# Fitting a nanobody to a DUF2294 domain-containing protein

A surface that mixes greasy and polar side chains sets a binder two tasks: it must cover the hydrocarbon closely, and it must leave the polar groups with water or a hydrogen-bonding partner. The site on this target, a DUF2294 domain-containing protein from unclassified Leptolyngbyaceae, posed that problem. It was mostly helical, with leucine, isoleucine, valine and proline lying among glutamate, glutamine and arginine.

Target sequence: MSQSEQTIGQLERDLSQRLQALYRHRLGHRIGKVTCQMFEQKLAIVLEDSLTLPEQLIIEDGCSKLADEVHDQIERLLQPEIKSLIEEIFEVEVVDLLTDAKLETGRTGMIAVLDKIPEVRNPDAIPKVNRKKAVT

Starting nanobody (VHH): EVQLVESGGGLVQTGGSLRLSCTASGSISSFFFAGWYRQVPGTQYELVAGILFDGNPLYEDSVKGRFTISRDNAKNTLYLQMNSLKPEDTGMYYCAGVNLALQTVSWGQGTQVTVSS

This is the structural model for those sequences.
């Protein structure tokens, strides 16, 4: 199906489902709720329950430095694939992918900066800045 | 469940060398991350050296150039060659392995390294 025939909400849902599949396929881990929200040329993503069972067990054992290291290596593995998923689904280029995680609560947050607004059936549904402050 | 057994610790003088071994009851090539950690009494665990799933090693800054991590997949053994040892390297050394596919973390019992002045 052509992207221009899909709503922004359909693309956001598709990304959420494919992120859950990516984590399951690459890490054997079922993440929780995935929230995706486009605004202007940016995409905000929040993953709940994003820490794998080994990471959780290491934290429970009190070895936070090992947990940090394992998490960093998981991010190294996944970032290129997450970037590719966003580019494929939204038919854009990702200029930056900013990621951080809170290991004690198991959340991962991401901001993807895109090269353009994706072409969708309902472009007016994408939140925009106030007209008086539209400088870029 | 993979079991890890360390050996090779001991008492050595400053400037000396030791080689630690960590033998696994199963395949170590399946580890997403495997490495050596040490604990100095009264402190938290400290990463010493590790091997990533892609085979690349990483080292804590204070041991770079002195320690070398390696693995022998045929023997299911992880090694830590420790050269130019210093008193601050004294501690209990643990081998750890993380298997994401099995969702497990394995720890050894530890082997004592003591470096005298």
């Amino acid at each position: 199906m052509s992207q221009s025939e899909q709503t922004i909400g359909q693309l956001e849902r598709d990304l959420s489902q494919r992120l859950q599949a990516l984590y399951r396929h690459r890490l054997g881990h079922r993440i929780g709720k995935v929230t995706c929200q486009m605004f202007e040329q940016k995409l905000a993503i929040v993953l709940e329950d994003s820490l794998t069972l080994p990471e959780q067990l290491i934290i429970e054992d009190g070895c936070s430095k090992l947990a940090d290291e394992v998490h960093d290596q998981i991010e190294r593995l996944l970032q290129p694939e997450i970037k590719s998923l966003i580019e494929e689904i939204f038919e854009v280029e990702v200029v930056d992918l900013l990621t951080d995680a809170k290991l004690e609560t198991g959340r991962t947050g991401m901001i993807a900066v895109l090269d353009k607004i994706p072409e969708v059936r309902n472009p007016d549904a994408i939140p925009k800045v106030n007209r008086k402050k539209a400088v870029t | 469940e993979v079991q890890l057994v360390e050996s090779g610790g001991g008492l050595v003088q400053t400037g000396g060398s030791l080689r630690l071994s960590c033998t696994a009851s199963g395949s170590i090539s399946s580890f997403f991350f495997a490495g050596w950690y040490r604990q100095v009494p009264g402190t938290q665990y400290e990463l010493v050296a590790g091997i990533l799933f892609d085979g690349n090693p990483l080292y804590e800054d204070s041991v770079k150039g002195r320690f070398t991590i390696s693995r022998d997949n045929a023997k299911n053994t992880l090694y830590l060659q420790m050269n130019s040892l210093k008193p601050e390297d004294t501690g209990m050394y643990y081998c750890a392995g993380v298997n994401l596919a099995l969702q497990t973390v394995s720890w050894g019992q530890g082997t004592q390294v003591t470096v005298s002045s």

All structures and binding effects described here were predicted by computation, and none was measured at the bench. Residues are numbered sequentially along each chain, without an antibody numbering scheme. A script chose the substitutions, and each mutant was built on and compared with the best design so far, called the incumbent.

## 1. Phe33 to Leu

Compared with the starting design, the binder carrying Phe33 to Leu showed a gain in predicted affinity. In CDR1, phenylalanine had rested against the target's Leu66, whereas leucine only grazed its Glu69 and Val70. Elsewhere, binder Gln44 gained a hydrogen bond to target Ser64, and binder Leu58 met target Gln73. Since leucine itself touched so little, the smaller side chain may have helped by letting the surrounding surfaces settle together. This mutant became the incumbent.

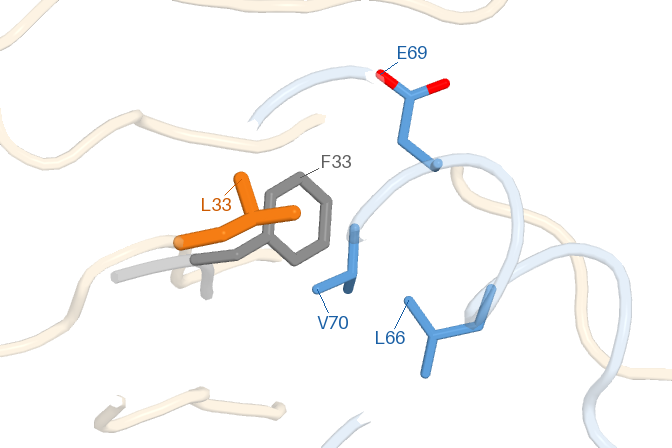
Phe33 to Leu, with the old side chain in gray, the new one in orange, and target Leu66, Glu69 and Val70 in blue. Here and below, any dashes link polar atoms that lie close in one sampled model; the text follows the consensus of the predictions, so the two can differ.

## 2. Leu52 to Gly

The Leu52 to Gly substitution seemed to help predicted binding. This CDR2 leucine had leaned on target Gln73, which glycine hardly reached. With the side chain gone, binder Phe53 gained contact with Gln73 while binder Leu58 lost it, and binder Leu33 settled against target Glu69 and Val70. Removing bulk probably gave the neighbors a closer approach. Gly52 was carried forward.

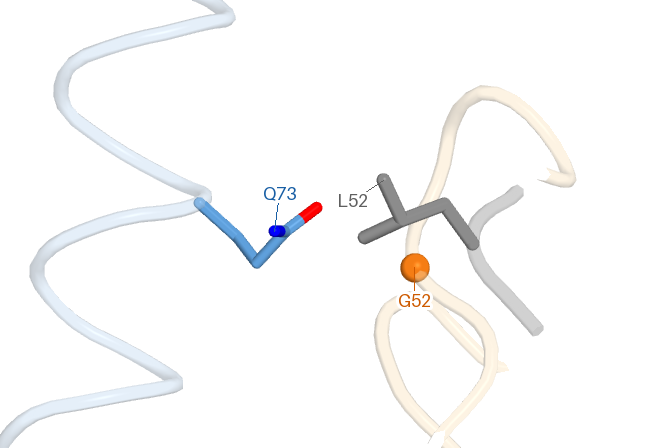
Leu52 to Gly, shown with target Gln73.

## 3. Phe53 to Ser

Carrying Phe53 to Ser, the binder was expected to attach less firmly. This CDR2 phenylalanine had lain against the target's Gln73, Arg76 and Leu77, with its backbone hydrogen-bonded to Gln73. Serine held no lasting contact, and the salt bridge from binder Asp54 to target Arg76 also disappeared. The ring plausibly held this part of the loop against the helix. Phe53 stayed.

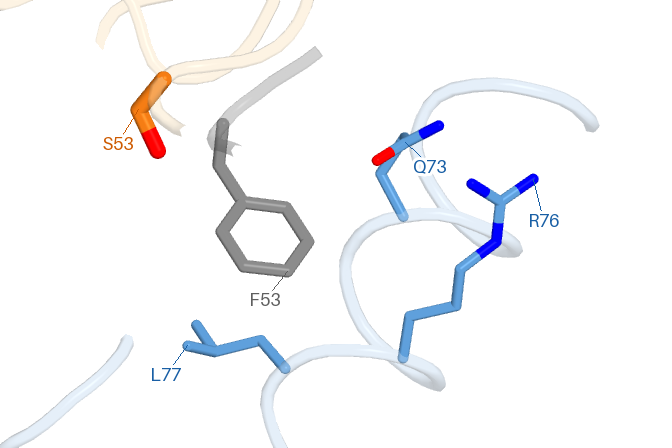
Phe53 to Ser, shown with target Gln73, Arg76 and Leu77.

## 4. Ala34 to Leu

With Ala34 to Leu, computed binding stayed about where it was. Neither side chain at this CDR1 position made a steady contact with the target, so the added hydrocarbon apparently had nothing to offer the interface. The incumbent kept Ala34.

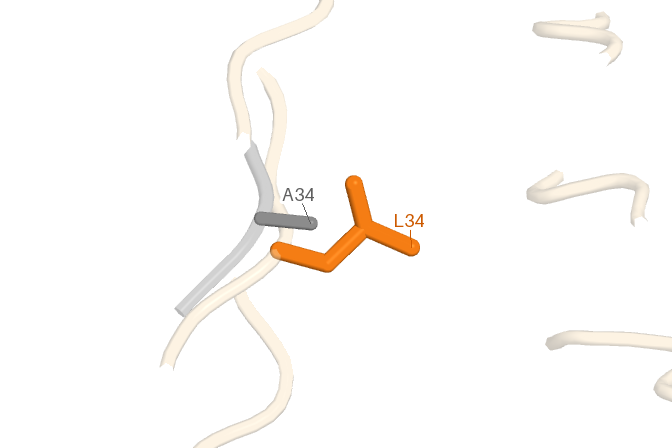
Ala34 to Leu, with no target residue near enough to draw.

## 5. Leu100 to Ser

For Leu100 to Ser, the prediction was much worse binding. Leucine in CDR3 had covered the target's Pro54 and Ile74, while serine found no stable partner. Binder Gln103 also lost its hydrogen bond to the backbone of target Leu27 and its contacts with target Leu53 and Pro54. A new contact between binder Leu102 and target Leu27 evidently fell short of compensating. A small polar residue seemed poorly suited to this greasy patch, and the mutant was dropped.

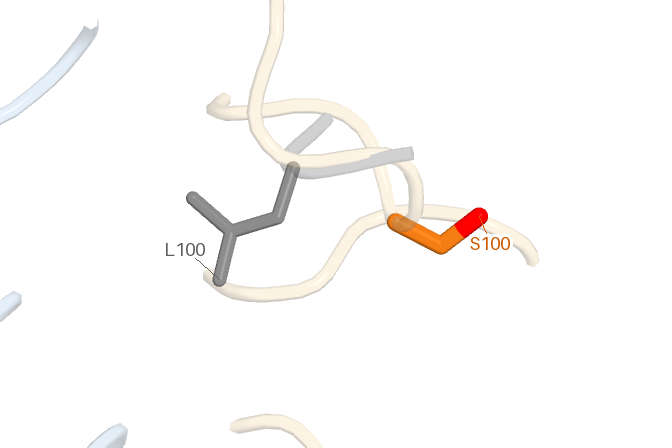
Leu100 to Ser, with the old binder laid onto the new pose and no target residue near enough to draw.

## 6. Asn99 to Ser

The computed verdict on Asn99 to Ser was a gain in binding. Both residues at this CDR3 position only brushed target Pro54. Meanwhile, binder Leu100 lost contact with target Pro54 and Ile74, and binder Gln103 also drew away from Pro54. These contacts did not explain the improvement. Ser99 joined Leu33 and Gly52 in the incumbent.

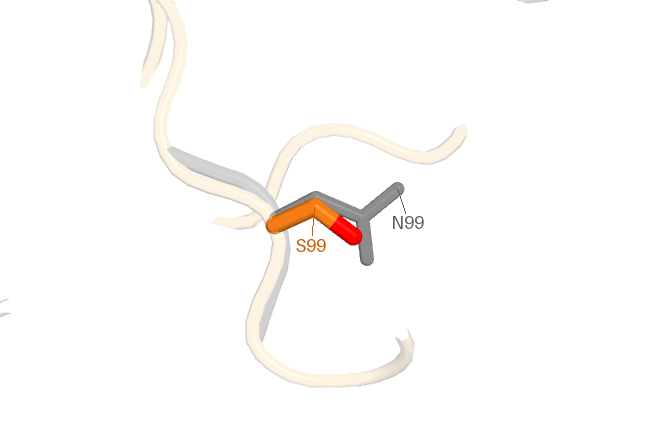
Asn99 to Ser, with no target residue near enough to draw.

## 7. Val98 to Met

Relative to the incumbent, the binder carrying Val98 to Met showed a large loss of predicted affinity. Valine in CDR3 had sat against target Pro54, and methionine kept that contact while also reaching target Val70. The contacts alone did not account for the loss, although a long, flexible chain may have fitted poorly where a compact, branched one had sufficed. Val98 was retained.

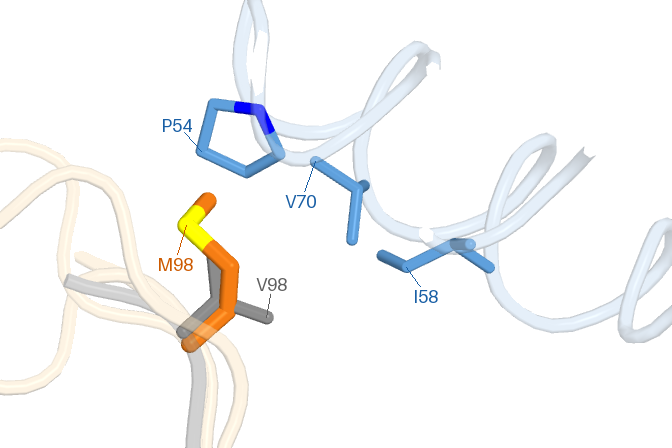
Val98 to Met, shown with target Pro54, Ile58 and Val70.

## 8. Phe53 to Asp

The Phe53 to Asp substitution appeared to hurt modelled binding. Like serine before it, aspartate gave up the contacts with target Gln73, Arg76 and Leu77, along with the backbone hydrogen bond. A negative charge might have paired with Arg76, but no steady interaction formed. Binder Leu100 regained target Ile74, yet losing the ring seemed to matter more. The incumbent stood.

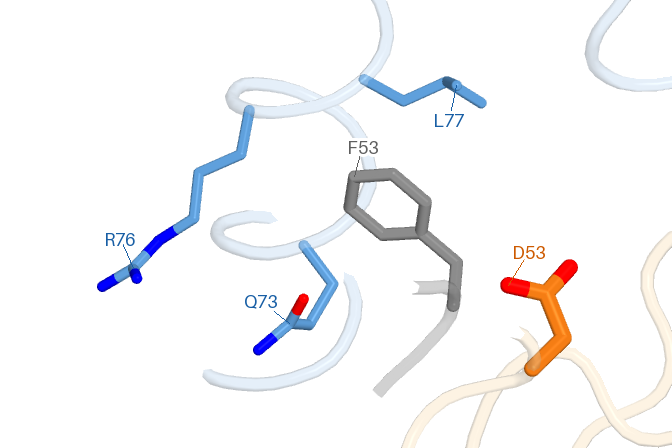
Phe53 to Asp, shown with target Gln73, Arg76 and Leu77.

## 9. Leu33 to Pro

Carrying Leu33 to Pro, the binder was predicted to hold the target far less firmly. Leucine had nestled against target Glu69 and Val70, but the proline mutant could not be placed reliably, so its contacts were unknown. Proline restricts the backbone and lacks an amide hydrogen, which may have distorted CDR1 in addition to removing leucine's fit. Leu33 was kept.

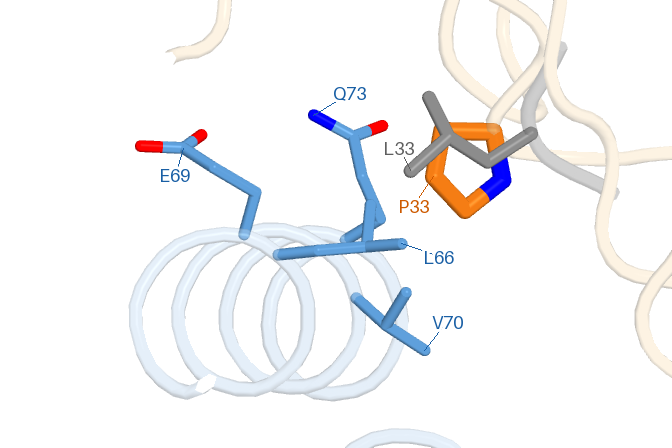
Leu33 to Pro, shown with target Leu66, Glu69, Val70 and Gln73.

## 10. Gln103 to Leu

With Gln103 to Leu, predicted binding fell sharply. This CDR3 glutamine had hydrogen-bonded to the backbone of target Leu27 and touched target Leu53. Leucine, whose side chain cannot form that bond, lay against target Pro54 instead, and binder Leu100 shifted from target Leu27 to Pro54 and Ile74. The new nonpolar contacts apparently could not replace a well-placed polar anchor. Gln103 remained.

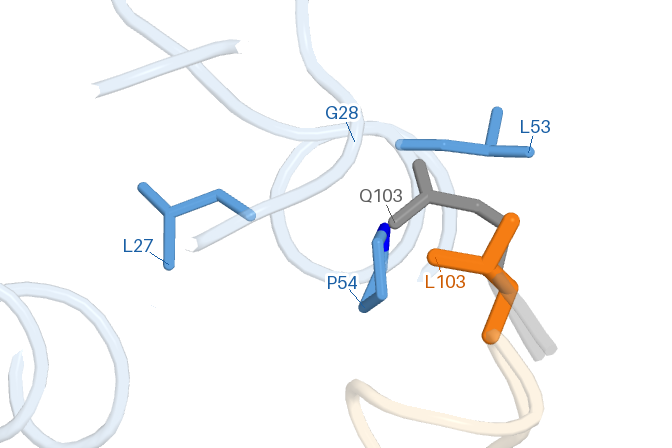
Gln103 to Leu, shown with target Leu27, Gly28, Leu53 and Pro54.

## 11. Phe53 to His

For Phe53 to His, the prediction was weaker binding. Histidine preserved the contact with target Leu77 but lost Gln73 and Arg76, including the backbone hydrogen bond, while binder Gln103 regained target Pro54. Taken with serine and aspartate, this suggested that the position needed a broad nonpolar face, which a smaller, more polar ring did not supply. The substitution was discarded.

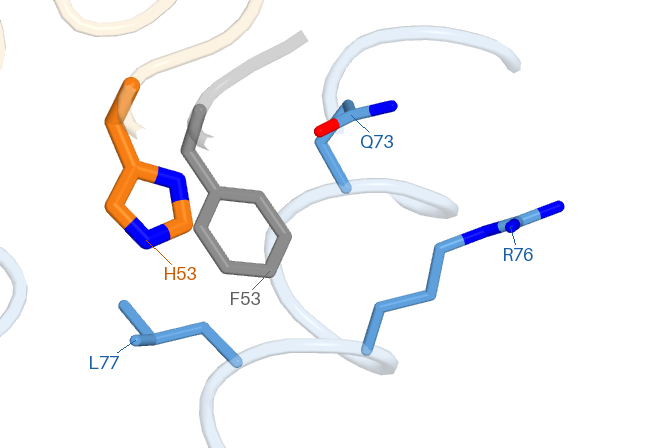
Phe53 to His, shown with target Gln73, Arg76 and Leu77.

## 12. Phe32 to Asn

The computed verdict on Phe32 to Asn was a large loss of binding. The CDR1 ring had covered target Gln73 and Ile74, whereas asparagine made no persistent contact. Binder Leu33 also lost target Glu69, and binder Phe53 traded target Arg76 for Ile74. Phe32 therefore seemed both to bury hydrophobic surface and to keep its neighbors in position, and it was retained.

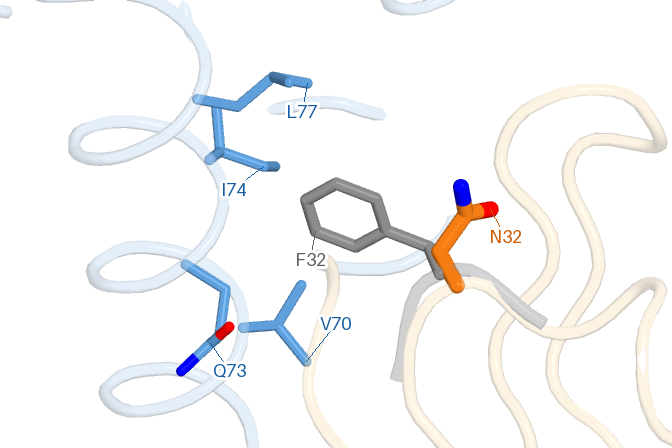
Phe32 to Asn, shown with target Val70, Gln73, Ile74 and Leu77.

## 13. Gly52 to Tyr

Against the incumbent, the binder carrying Gly52 to Tyr showed a steep drop in predicted affinity. Where glycine had scarcely met target Gln73, tyrosine pressed against it and formed a hydrogen bond. CDR3 also gained interactions with target Leu53 and Pro54. However, binder Leu33 lost target Glu69 and Val70, and binder Phe53 lost its backbone bond to Gln73. As with the original leucine, bulk here seemed to win a local contact at the neighbors' expense. Gly52 stayed.

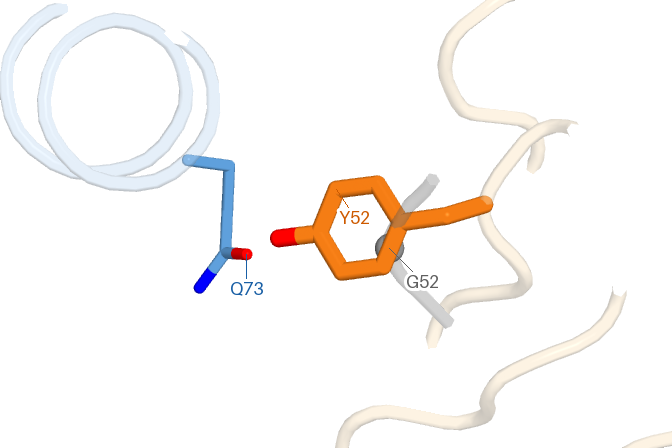
Gly52 to Tyr, shown with target Gln73.

## 14. Leu100 to Tyr

The Leu100 to Tyr substitution seemed to improve modelled binding. In the incumbent, leucine had rested only on target Leu27. Tyrosine kept that contact, extended across the target's Thr52, Pro54, Val70 and Ile74, and hydrogen-bonded to Thr52, although binder Gln103 lost target Leu53. A large ring with a polar tip plausibly suited a hydrophobic patch that included a threonine. This mutant became the incumbent.

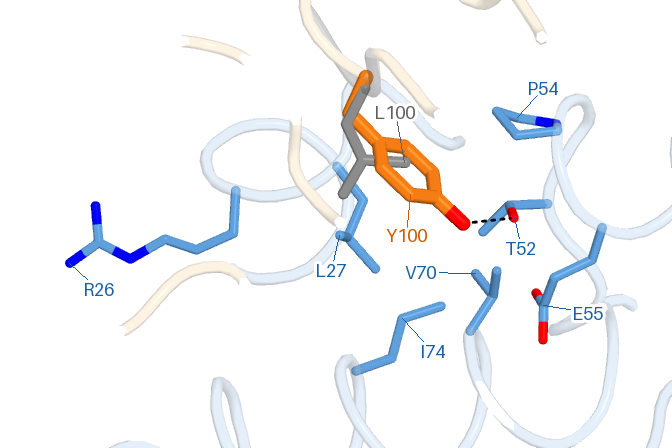
Leu100 to Tyr, shown with target Arg26, Leu27, Thr52, Pro54, Glu55, Val70 and Ile74.

## 15. Tyr100 to Ser

Carrying Tyr100 to Ser, the binder was expected to attach much less firmly. All of tyrosine's steady contacts vanished, including the hydrogen bond to target Thr52, while binder Leu102 picked up target Leu27 and Pro54. Serine also has a hydroxyl, but it presumably lacked the reach and nonpolar area needed here, as when it replaced leucine. Tyr100 was kept.

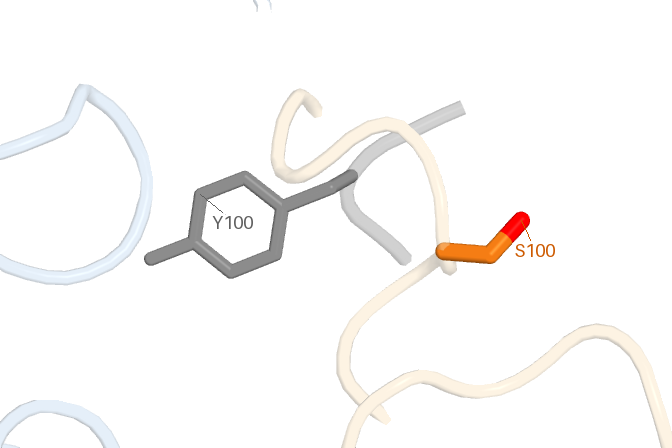
Tyr100 to Ser, with the old binder laid onto the new pose and no target residue near enough to draw.

## 16. Leu33 to Lys

With Leu33 to Lys, computed binding dropped a long way. Leucine had contacted target Glu69 and Val70, so a salt bridge from lysine to Glu69 was conceivable, but no trustworthy arrangement of the complex emerged. One possible reason was that this position favored a medium-sized nonpolar residue and could not accommodate a long, charged one. The incumbent was unchanged.

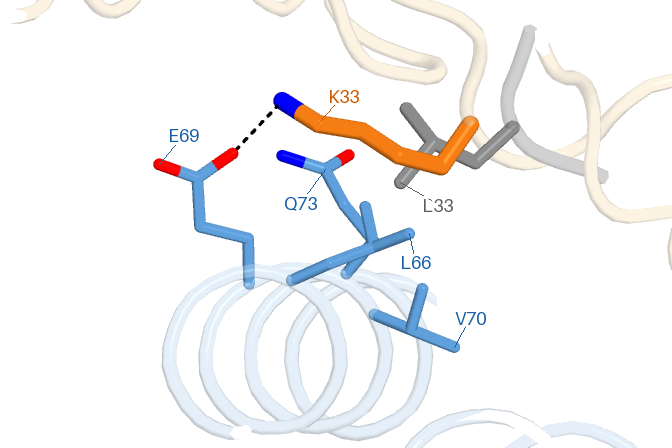
Leu33 to Lys, shown with target Leu66, Glu69, Val70 and Gln73.

## The resulting design

The best design overall was mutant 14, which combined Phe33 to Leu, Leu52 to Gly, Asn99 to Ser and Leu100 to Tyr. Its predicted binding was far better than that of the starting nanobody, and its interface was modelled with confidence.

Final sequence: EVQLVESGGGLVQTGGSLRLSCTASGSISSFFLAGWYRQVPGTQYELVAGIGFDGNPLYEDSVKGRFTISRDNAKNTLYLQMNSLKPEDTGMYYCAGVSYALQTVSWGQGTQVTVSS

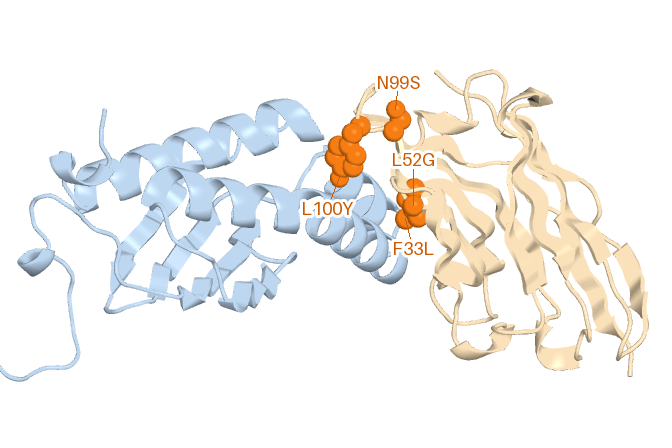
The whole final complex, with the target in pale blue, the binder in pale orange, and the side chains that differ from the start as orange spheres.

## What this target wants from a binder

The predictions favored an interface carried by aromatic side chains at binder positions 32, 53 and 100. Phe32 covered the target's Val70, Gln73 and Ile74, and Phe53 continued along that helix to Arg76 and Leu77. Tyr100 spanned the hydrophobic patch around target Pro54 and hydrogen-bonded to target Thr52. Nearby, binder Gln103 supplied a polar link to the backbone of target Leu27.

Around these anchors, the predictions favored modest size in the binder: leucine at 33, glycine at 52, valine at 98 and, for unclear reasons, serine at 99. Framework residues Tyr37, Gln44, Tyr45 and Trp107 met the target's stretch from Cys63 to Leu66, but they were never substituted, so their importance went untested.

The choices to avoid, by these predictions, were smaller polar residues in place of the aromatic anchors, leucine at 103, bulk at 52, methionine at 98, and proline or lysine at 33. An added contact was no guarantee of better predicted binding, and each substitution had to be judged together with what its neighbors gained or lost.